The target was the anaerobic ribonucleoside-triphosphate reductase activating protein from a Pseudobdellovibrionaceae bacterium.

Target sequence: MRYSDIKIVLQEVPTEISLAFFITGCPLRCPGCHSVREWNGSIGSELSDKVLENFLQKYQIYISCVLFLGGEWYNETLVKHLKKIKELGFKTALYTGLNKKDVPIEILKNLDYLKYGSYQQQLGGLSSSMTNQNLINVHTNESLNKYFLQGGFDDSAERSANQ

Starting binder sequence: MTKEELREIFEEAEGFTVEKVLYSDEDDPSMALVKVKDSDGKYRIWALIYAKGKPYLLPLGDDVEKYLDQAKAVLRYIKSKL

This is the structural model for those sequences.
């Protein structure tokens, strides 16, 4: 498993401050994908257990969650990392282009949050009311898409007038 | 902090070129949001939090420019924990 970048992300998992890993080697290659560079699995650095632990030590007081942007195609390695992250007391999240039913059960068992569904440019992403994508709390099955439709937190009549 | 101080921190320590200061408040000189250009020519957004006599550098998501008020609130929260 290799990653091309890391970022602290503030909105990708609502209510969490997440350390995001940009995993390389995505086999889906969706048309209009924003992560075309990450399709090359040779790009980036190895995400070993030691590297993961070092990043968590560095950012532990700032973050509450670890987000994988891809990586389900490395099933065993991803499960191992998710278990370690959970043991260390962080929430876990995955963004995948798979449908929910196609996500391996051992990955799902170790997630708190899941975004699923392939990106379809005509339907848009999570900020589109037409999207085929869904972000859920895995424990409750509650959809969190509402946090993306209006730039966050307010559902006033003003937004209806300006839409 | 001044733009020159920010430039020295990011250019010397990280090897980045400061492109734009997105936020640096005269009333709160301990926090800044900076858009930088990395050695590959890619734009990145970094936070600087100065707390307990130490600078803390945090790599942020690229879309933080669209959510500056939220980003400021989160940085104040992070600083309160340092």
């Amino acid at each position: 498993m290799r990653y091309s970048d890391i970022k602290i992300v503030l909105q990708e998992v609502p209510t969490e401050i997440s350390l995001a890993f940009f995993i390389t080697g995505c086999p889906l290659r969706c048309p209009g994908c924003h992560s075309v560079r990450e399709w090359n699995g040779s790009i980036g650095s190895e995400l070993s257990d030691k590297v993961l632990e070092n990043f968590l030590q560095k950012y532990q007081i700032y973050i509450s969650c670890v987000l994988f942007l891809g990586g389900e195609w490395y099933n065993e390695t991803l499960v191992k990392h998710l278990k370690k992250i959970k043991e260390l007391g962080f929430k876990t999240a995955l963004y995948t282009g798979l449908n929910k039913k196609d996500v391996p059960i051992e990955i799902l068992k170790n997630l708190d949050y899941l975004k699923y569904g392939s990106y379809q440019q005509q339907l848009g992403g999570l900020s589109s009311s037409m999207t085929n994508q869904n972000l859920i709390n895995v424990h409750t099955n509650e959809s969190l898409n509402k946090y993306f439709l209006q730039g966050g937190f307010d559902d006033s009549a003003e937004r209806s007038a300006n839409q | 902090m001044t733009k020159e101080e920010l430039r020295e921190i990011f250019e010397e320590a990280e090897g980045f070129t400061v492109e734009k200061v997105l936020y640096s408040d005269e009333d709160d000189p301990s926090m800044a949001l900076v858009k930088v250009k990395d050695s590959d020519g890619k734009y990145r957004i970094w936070a600087l939090i100065y707390a307990k006599g130490k600078p803390y550098l945090l790599p942020l998501g690229d879309d933080v420019e669209k959510y500056l008020d939220q980003a400021k609130a989160v940085l104040r929260y992070i600083k309160s924990k340092l």

All structures and binding outcomes described here came from computation, and none was measured in an experiment.

## Step 1: Lys72→Ile

With Lys72→Ile, the binder's predicted affinity for the target rose. Neither side chain at this position in the third helix made a lasting contact with the target. Elsewhere, binder Tyr67 began to pack against target Asp154, but the contacts did not show how the substitution helped. This variant replaced the starting design as the reference, the best design so far, on which the next substitution was made.

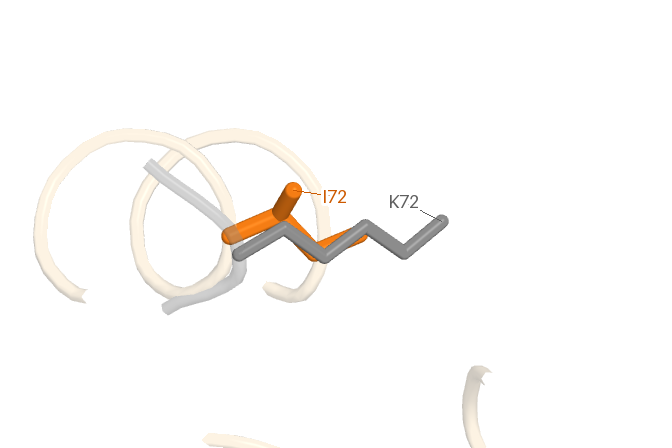
Lys72→Ile, with the old side chain in gray and the new one in orange; target residues, blue in these close-ups, are too distant to appear here. Only one of the repeated predictions is pictured each time, with dashes for its possible hydrogen bonds; some don't hold up in repeat predictions, and the text doesn't count them.

## Step 2: Leu82→Met

Carrying Leu82→Met, the binder was predicted to bind about as readily as before. Leucine at the binder's C-terminus lay against target Ile61 and Tyr62, and methionine covered the same pair. One flexible hydrophobic side chain apparently stood in for the other, and the reference kept its leucine.

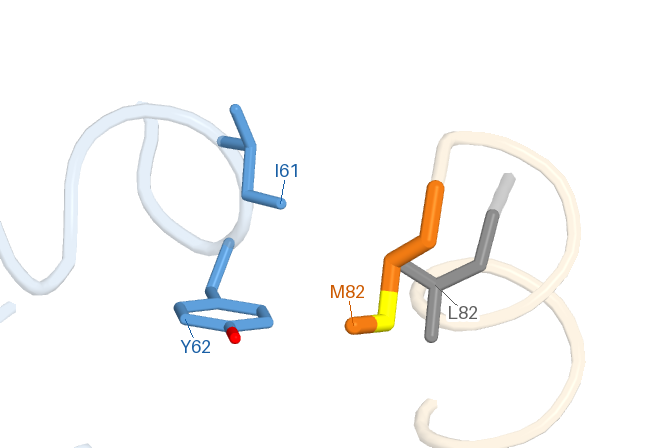
Leu82→Met beside target Ile61 and Tyr62.

## Step 3: Asp62→Ala

The Asp62→Ala variant was expected to bind far less strongly. Aspartate, in the binder's second helix, had formed a salt bridge with target Lys7, whereas alanine found no stable partner. The neighboring backbone hydrogen bond from binder Gly61 to target Ile8 also disappeared, as did the packing of binder Tyr67 on target Asp154. The damage may therefore have reflected a wider loosening of the interface, beyond the missing charge. The substitution was discarded.

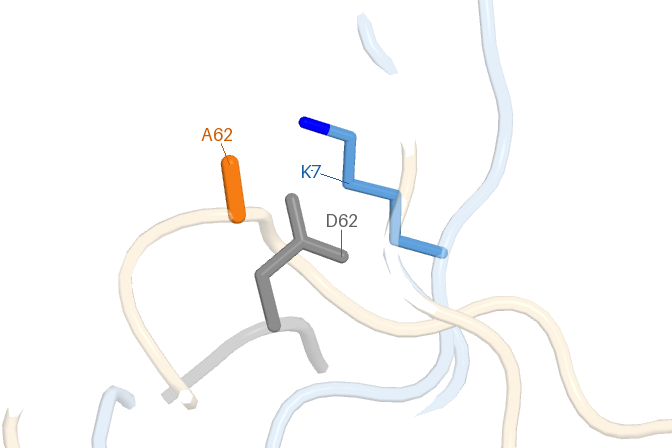
Asp62→Ala beside target Lys7.

## Step 4: Asp62→Phe

With Asp62→Phe in place, the modelled binder fell far short of the reference. Phenylalanine could not form the salt bridge to target Lys7 and brought a large nonpolar ring into a polar spot. The complex could not be modelled with confidence, so the precise cause remained unknown. Aspartate stayed.

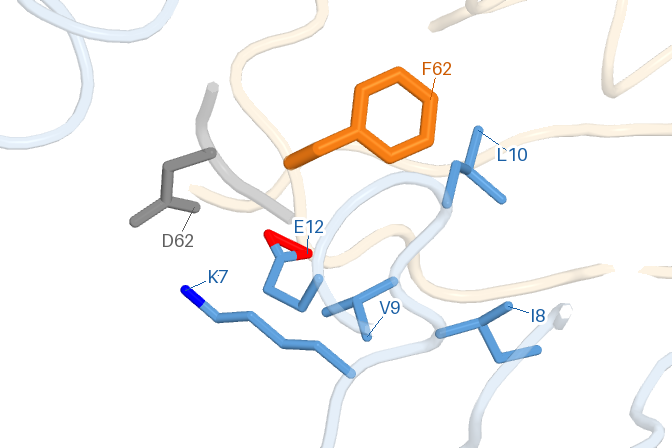
Asp62→Phe laid onto the earlier design's pose, with target Lys7, Ile8, Val9, Leu10 and Glu12.

## Step 5: Gly61→Trp

The predicted effect of Gly61→Trp on affinity was severely detrimental. Glycine, in the loop after the binder's fourth strand, had made a backbone hydrogen bond with target Ile8. No reliable binding arrangement emerged with tryptophan. Such a close approach of two backbones plausibly left little room for a bulky side chain, and glycine was retained.

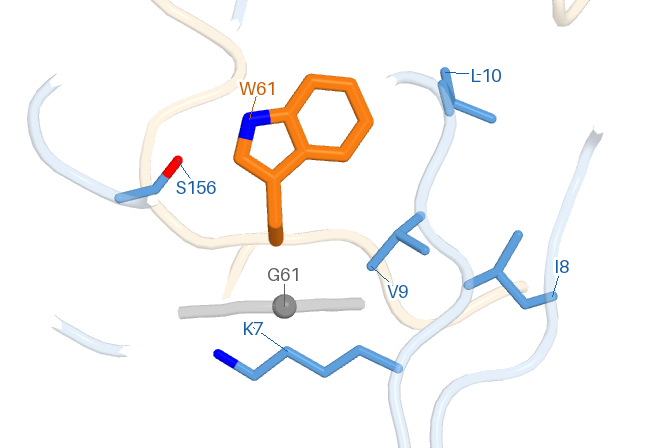
Gly61→Trp with target Lys7, Ile8, Val9, Leu10 and Ser156.

## Step 6: Ile78→Val

Following Ile78→Val, the binder was predicted to hold the target less tightly. From the third helix, isoleucine had reached both Ile17 and Tyr62 of the target. Valine, one carbon smaller, reached only Tyr62, and binder Tyr77 also lost touch with Ile17. Thinner coverage of this hydrophobic patch probably explained the decline, and the reference was unchanged.

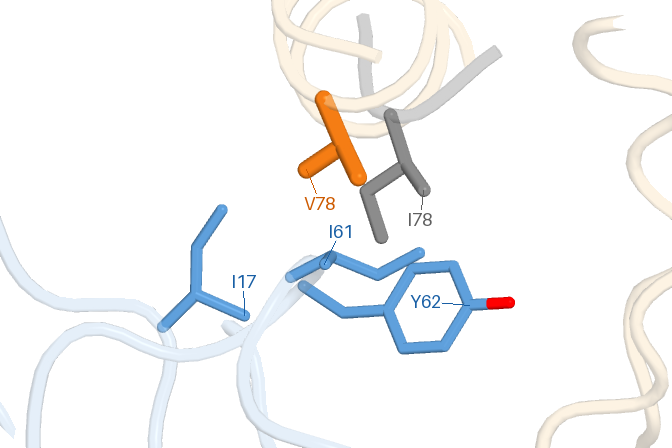
Ile78→Val with target Ile17, Ile61 and Tyr62.

## Step 7: Pro59→Glu

With Pro59→Glu, computed affinity fell. Proline, in the fourth strand, had packed on target Tyr59 and made a backbone hydrogen bond with target Ile8. Glutamate kept that bond and gained a salt bridge to target Lys7, but it gave up Tyr59 and sat near the like charge of target Asp5.

The binder also shifted, separating its Leu58 from target Tyr62 and its Leu82 from target Ile61. The new salt bridge apparently could not pay for the lost packing and added repulsion, so proline remained.

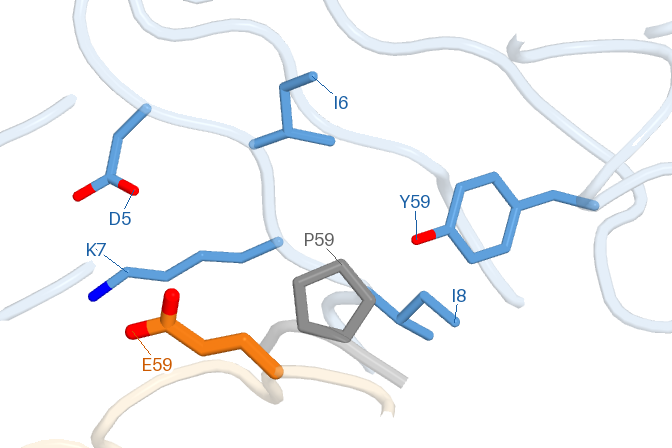
Pro59→Glu with target Asp5, Ile6, Lys7, Ile8 and Tyr59.

## Step 8: Asp63→Asn

Once given Asp63→Asn, the binder was predicted to bind more readily. Aspartate in the second helix had placed a negative charge near target Glu12. Asparagine is similar in size but is neutral and can donate hydrogen bonds. It formed one with Glu12 and packed against target Asp154.

Binder Val64 also settled onto target Leu10, and binder Tyr67 onto target Gly152. Turning a repulsion into a hydrogen bond was the likely source of the gain, and this variant became the reference.

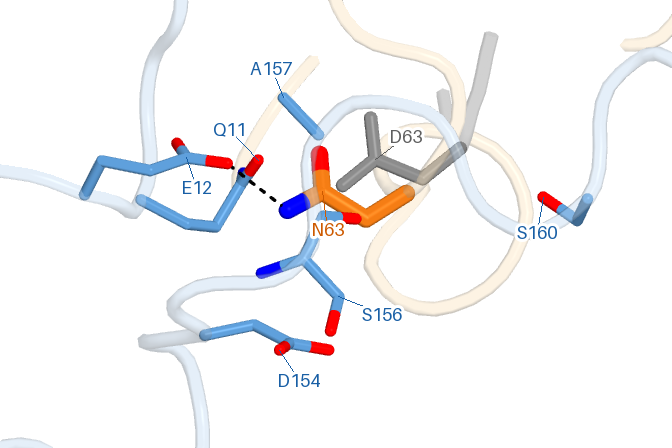
Asp63→Asn with target Gln11, Glu12, Asp154, Ser156, Ala157 and Ser160.

## Step 9: Asp62→Gly

The Asp62→Gly variant was expected to bind about as strongly as the reference. Aspartate's salt bridge to target Lys7 and its packing on target Ser160 gave way to glancing contacts with target Val9, Gln11, Glu12, Ser156 and Ala157. Binder Asn63 also lost its hydrogen bond to target Glu12.

The contacts did not explain why these losses were tolerated, although glycine's backbone freedom may have helped. The salt bridge was evidently dispensable in this setting, but glycine offered no advantage and was not adopted.

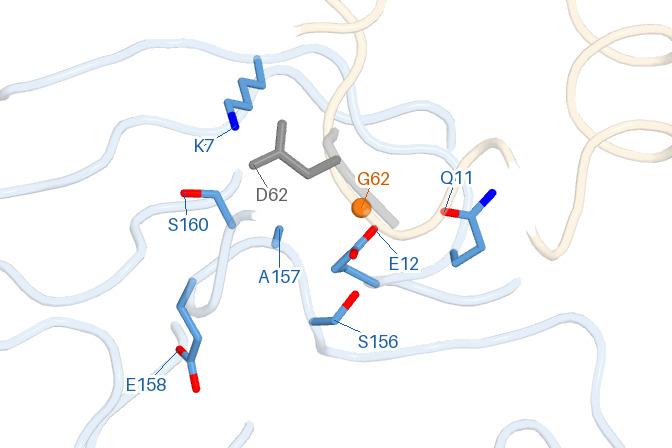
Asp62→Gly with target Lys7, Gln11, Glu12, Ser156, Ala157, Glu158 and Ser160.

## Step 10: Leu82→Val

With Leu82→Val in place, the binder appeared to match the reference in predicted binding. The shorter valine still rested on target Ile61 and Tyr62, although binder Lys42 lost a salt bridge with target Asp5. Together with the methionine result, this suggested that the C-terminal position accepted hydrophobic side chains of several shapes. Leucine was kept.

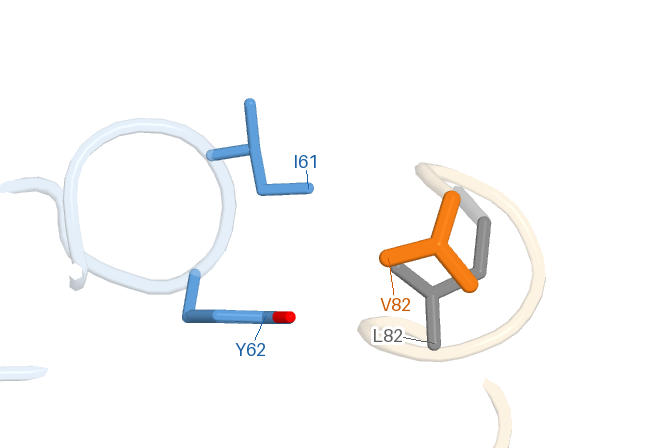
Leu82→Val beside target Ile61 and Tyr62.

## Step 11: Val74→Tyr

The computed effect of Val74→Tyr on affinity was beneficial. Valine in the third helix had packed against target Leu10 and Ile17. Tyrosine preserved both contacts and added a hydrogen bond to the backbone of target Tyr62. Its ring probably suited the hydrophobic surface, while its hydroxyl could reach a polar partner unavailable to valine.

Binder Tyr77 lost contact with target Ile17, but binder Asn63 gained packing on target Gln11 and a hydrogen bond to the backbone of target Asp154. The variant became the new reference.

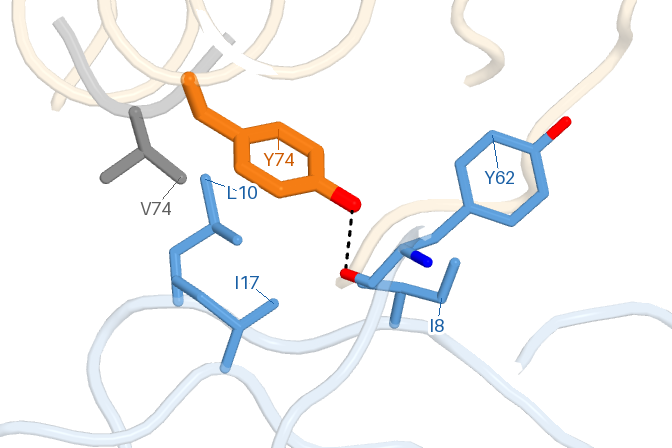
Val74→Tyr with target Ile8, Leu10, Ile17 and Tyr62.

## Step 12: Tyr67→Ala

Following Tyr67→Ala, predicted binding was far weaker. From the loop between the second and third helices, tyrosine had packed against target Gln11, Gly152 and Asp154 and hydrogen-bonded to Asp154. With alanine, the binder's placement became too uncertain to interpret. A methyl group presumably could not span these two stretches of the target, and tyrosine stayed.

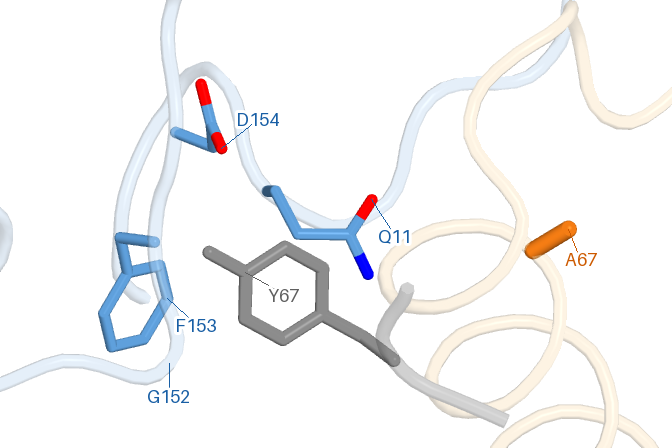
Tyr67→Ala laid onto the earlier design's pose, with target Gln11, Gly152, Phe153 and Asp154.

## Step 13: Gly61→Asp

With Gly61→Asp, the modelled affinity dropped. The backbone hydrogen bond to target Ile8 survived, and aspartate packed on target Ala157, but it brought a negative charge close to target Glu12. Binder Asn63 lost its contacts with target Gln11 and Glu12. Repulsion probably contributed, and the tryptophan result suggested that limited space did too. Glycine was kept.

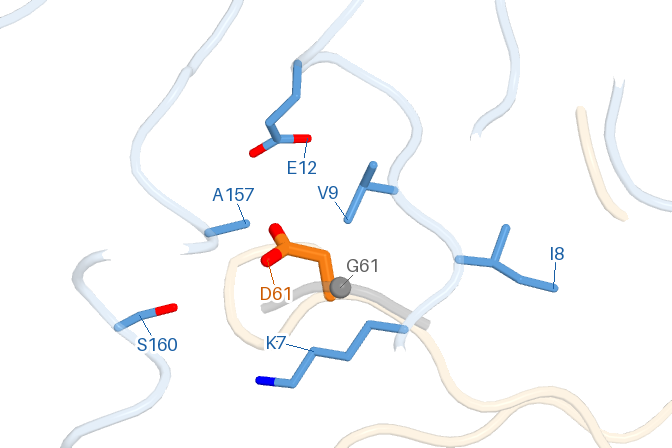
Gly61→Asp with target Lys7, Ile8, Val9, Glu12, Ala157 and Ser160.

## Step 14: Asp62→Ser

Bearing Asp62→Ser, the binder was predicted to bind less readily. Serine exchanged the salt bridge to target Lys7 for side-chain and backbone hydrogen bonds with target Glu158. Meanwhile, binder Tyr67 let go of target Asp154, and binder Lys42 lost a hydrogen bond to the backbone of target Ala161. Since glycine had managed without the salt bridge, these surrounding losses may have mattered as much. Serine was not carried forward.

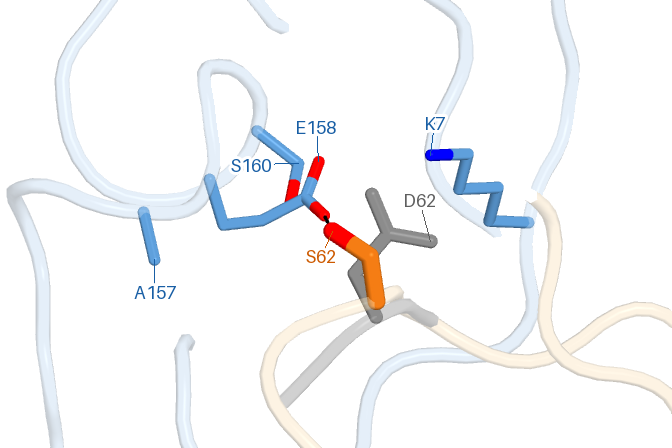
Asp62→Ser with target Lys7, Ala157, Glu158 and Ser160.

## Step 15: Asp62→Tyr

The Asp62→Tyr variant was expected to bind less strongly. In place of the salt bridge to target Lys7, tyrosine packed on target Ala157 and Glu158 and made a backbone hydrogen bond to Glu158. Binder Asn63 and Tyr67 found new contacts around target Phe153, but binder Lys66 lost its salt bridge to target Asp154, and binder Lys42 its bond to target Ala161. The rearranged contacts seemed a poorer fit overall, so aspartate remained.

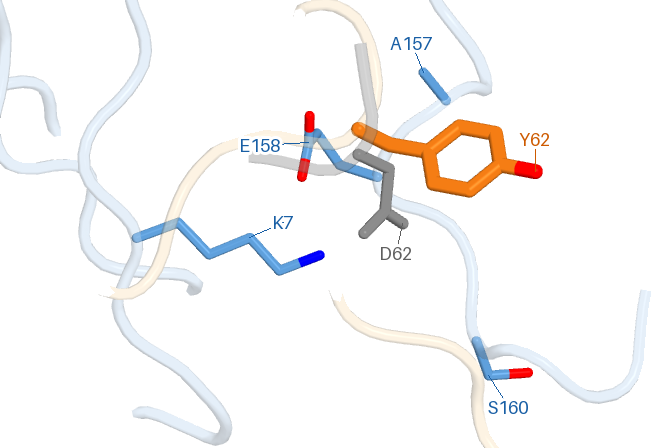
Asp62→Tyr with target Lys7, Ala157, Glu158 and Ser160.

## Step 16: Arg76→Glu

With Arg76→Glu in place, the modelled binder was roughly level with the reference. Neither residue at this third-helix position engaged the target consistently, which probably explained why reversing the charge mattered so little. Small contact changes elsewhere brought no net benefit, and arginine was retained.

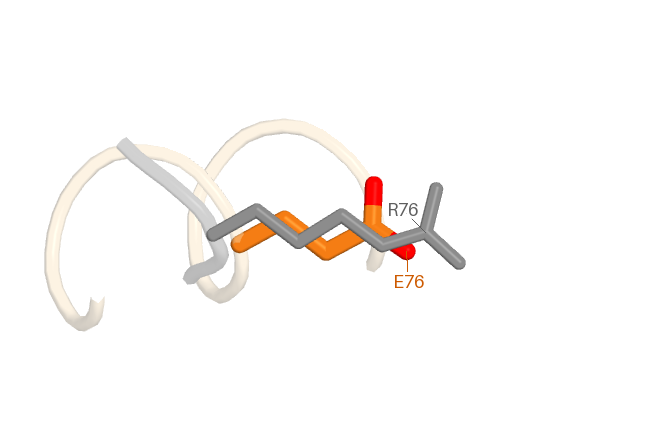
Arg76→Glu, with no target residue near enough to be drawn.

## The final design

The best design overall came from step 11 and combined Lys72→Ile, Asp63→Asn and Val74→Tyr. It was predicted to bind far better than the starting design, and its interface was modelled with confidence.

Final binder sequence: MTKEELREIFEEAEGFTVEKVLYSDEDDPSMALVKVKDSDGKYRIWALIYAKGKPYLLPLGDNVEKYLDQAIAYLRYIKSKL

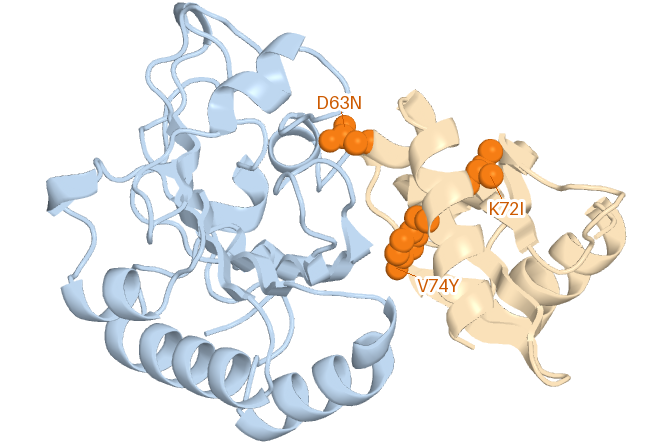
The whole final complex, with the target in pale blue, the binder in pale orange and the side chains that differ from the start as orange spheres.

## What this target wanted

The predictions favored a binder that ran closely alongside target Ile8, making backbone hydrogen bonds through Pro59 and Gly61. Next to these, binder Leu58, Leu60, Val64, Tyr74, Ile78 and Leu82 covered a hydrophobic surface formed by target Ile8, Leu10, Ile17, Tyr59, Ile61 and Tyr62. Binder position 74 benefited from a ring with a hydrogen-bonding tip, and 78 preferred isoleucine to valine, while 82 accepted each hydrophobic residue tried.

On the polar side, the models favored a neutral hydrogen-bond donor at binder position 63, facing target Glu12, and tyrosine at 67, spanning target Gln11 and Asp154. Aspartate at 62 paired with target Lys7, and only glycine matched it. Binder Lys42 and Arg44 formed salt bridges with target Asp5, as binder Lys66 did with target Asp154, though these positions were never varied. Isoleucine at 72 helped for no evident reason.

The predictions argued against placing negative charge near target Glu12 or Asp5, adding bulk at binder position 61, and trimming the side chains at 67 or 78.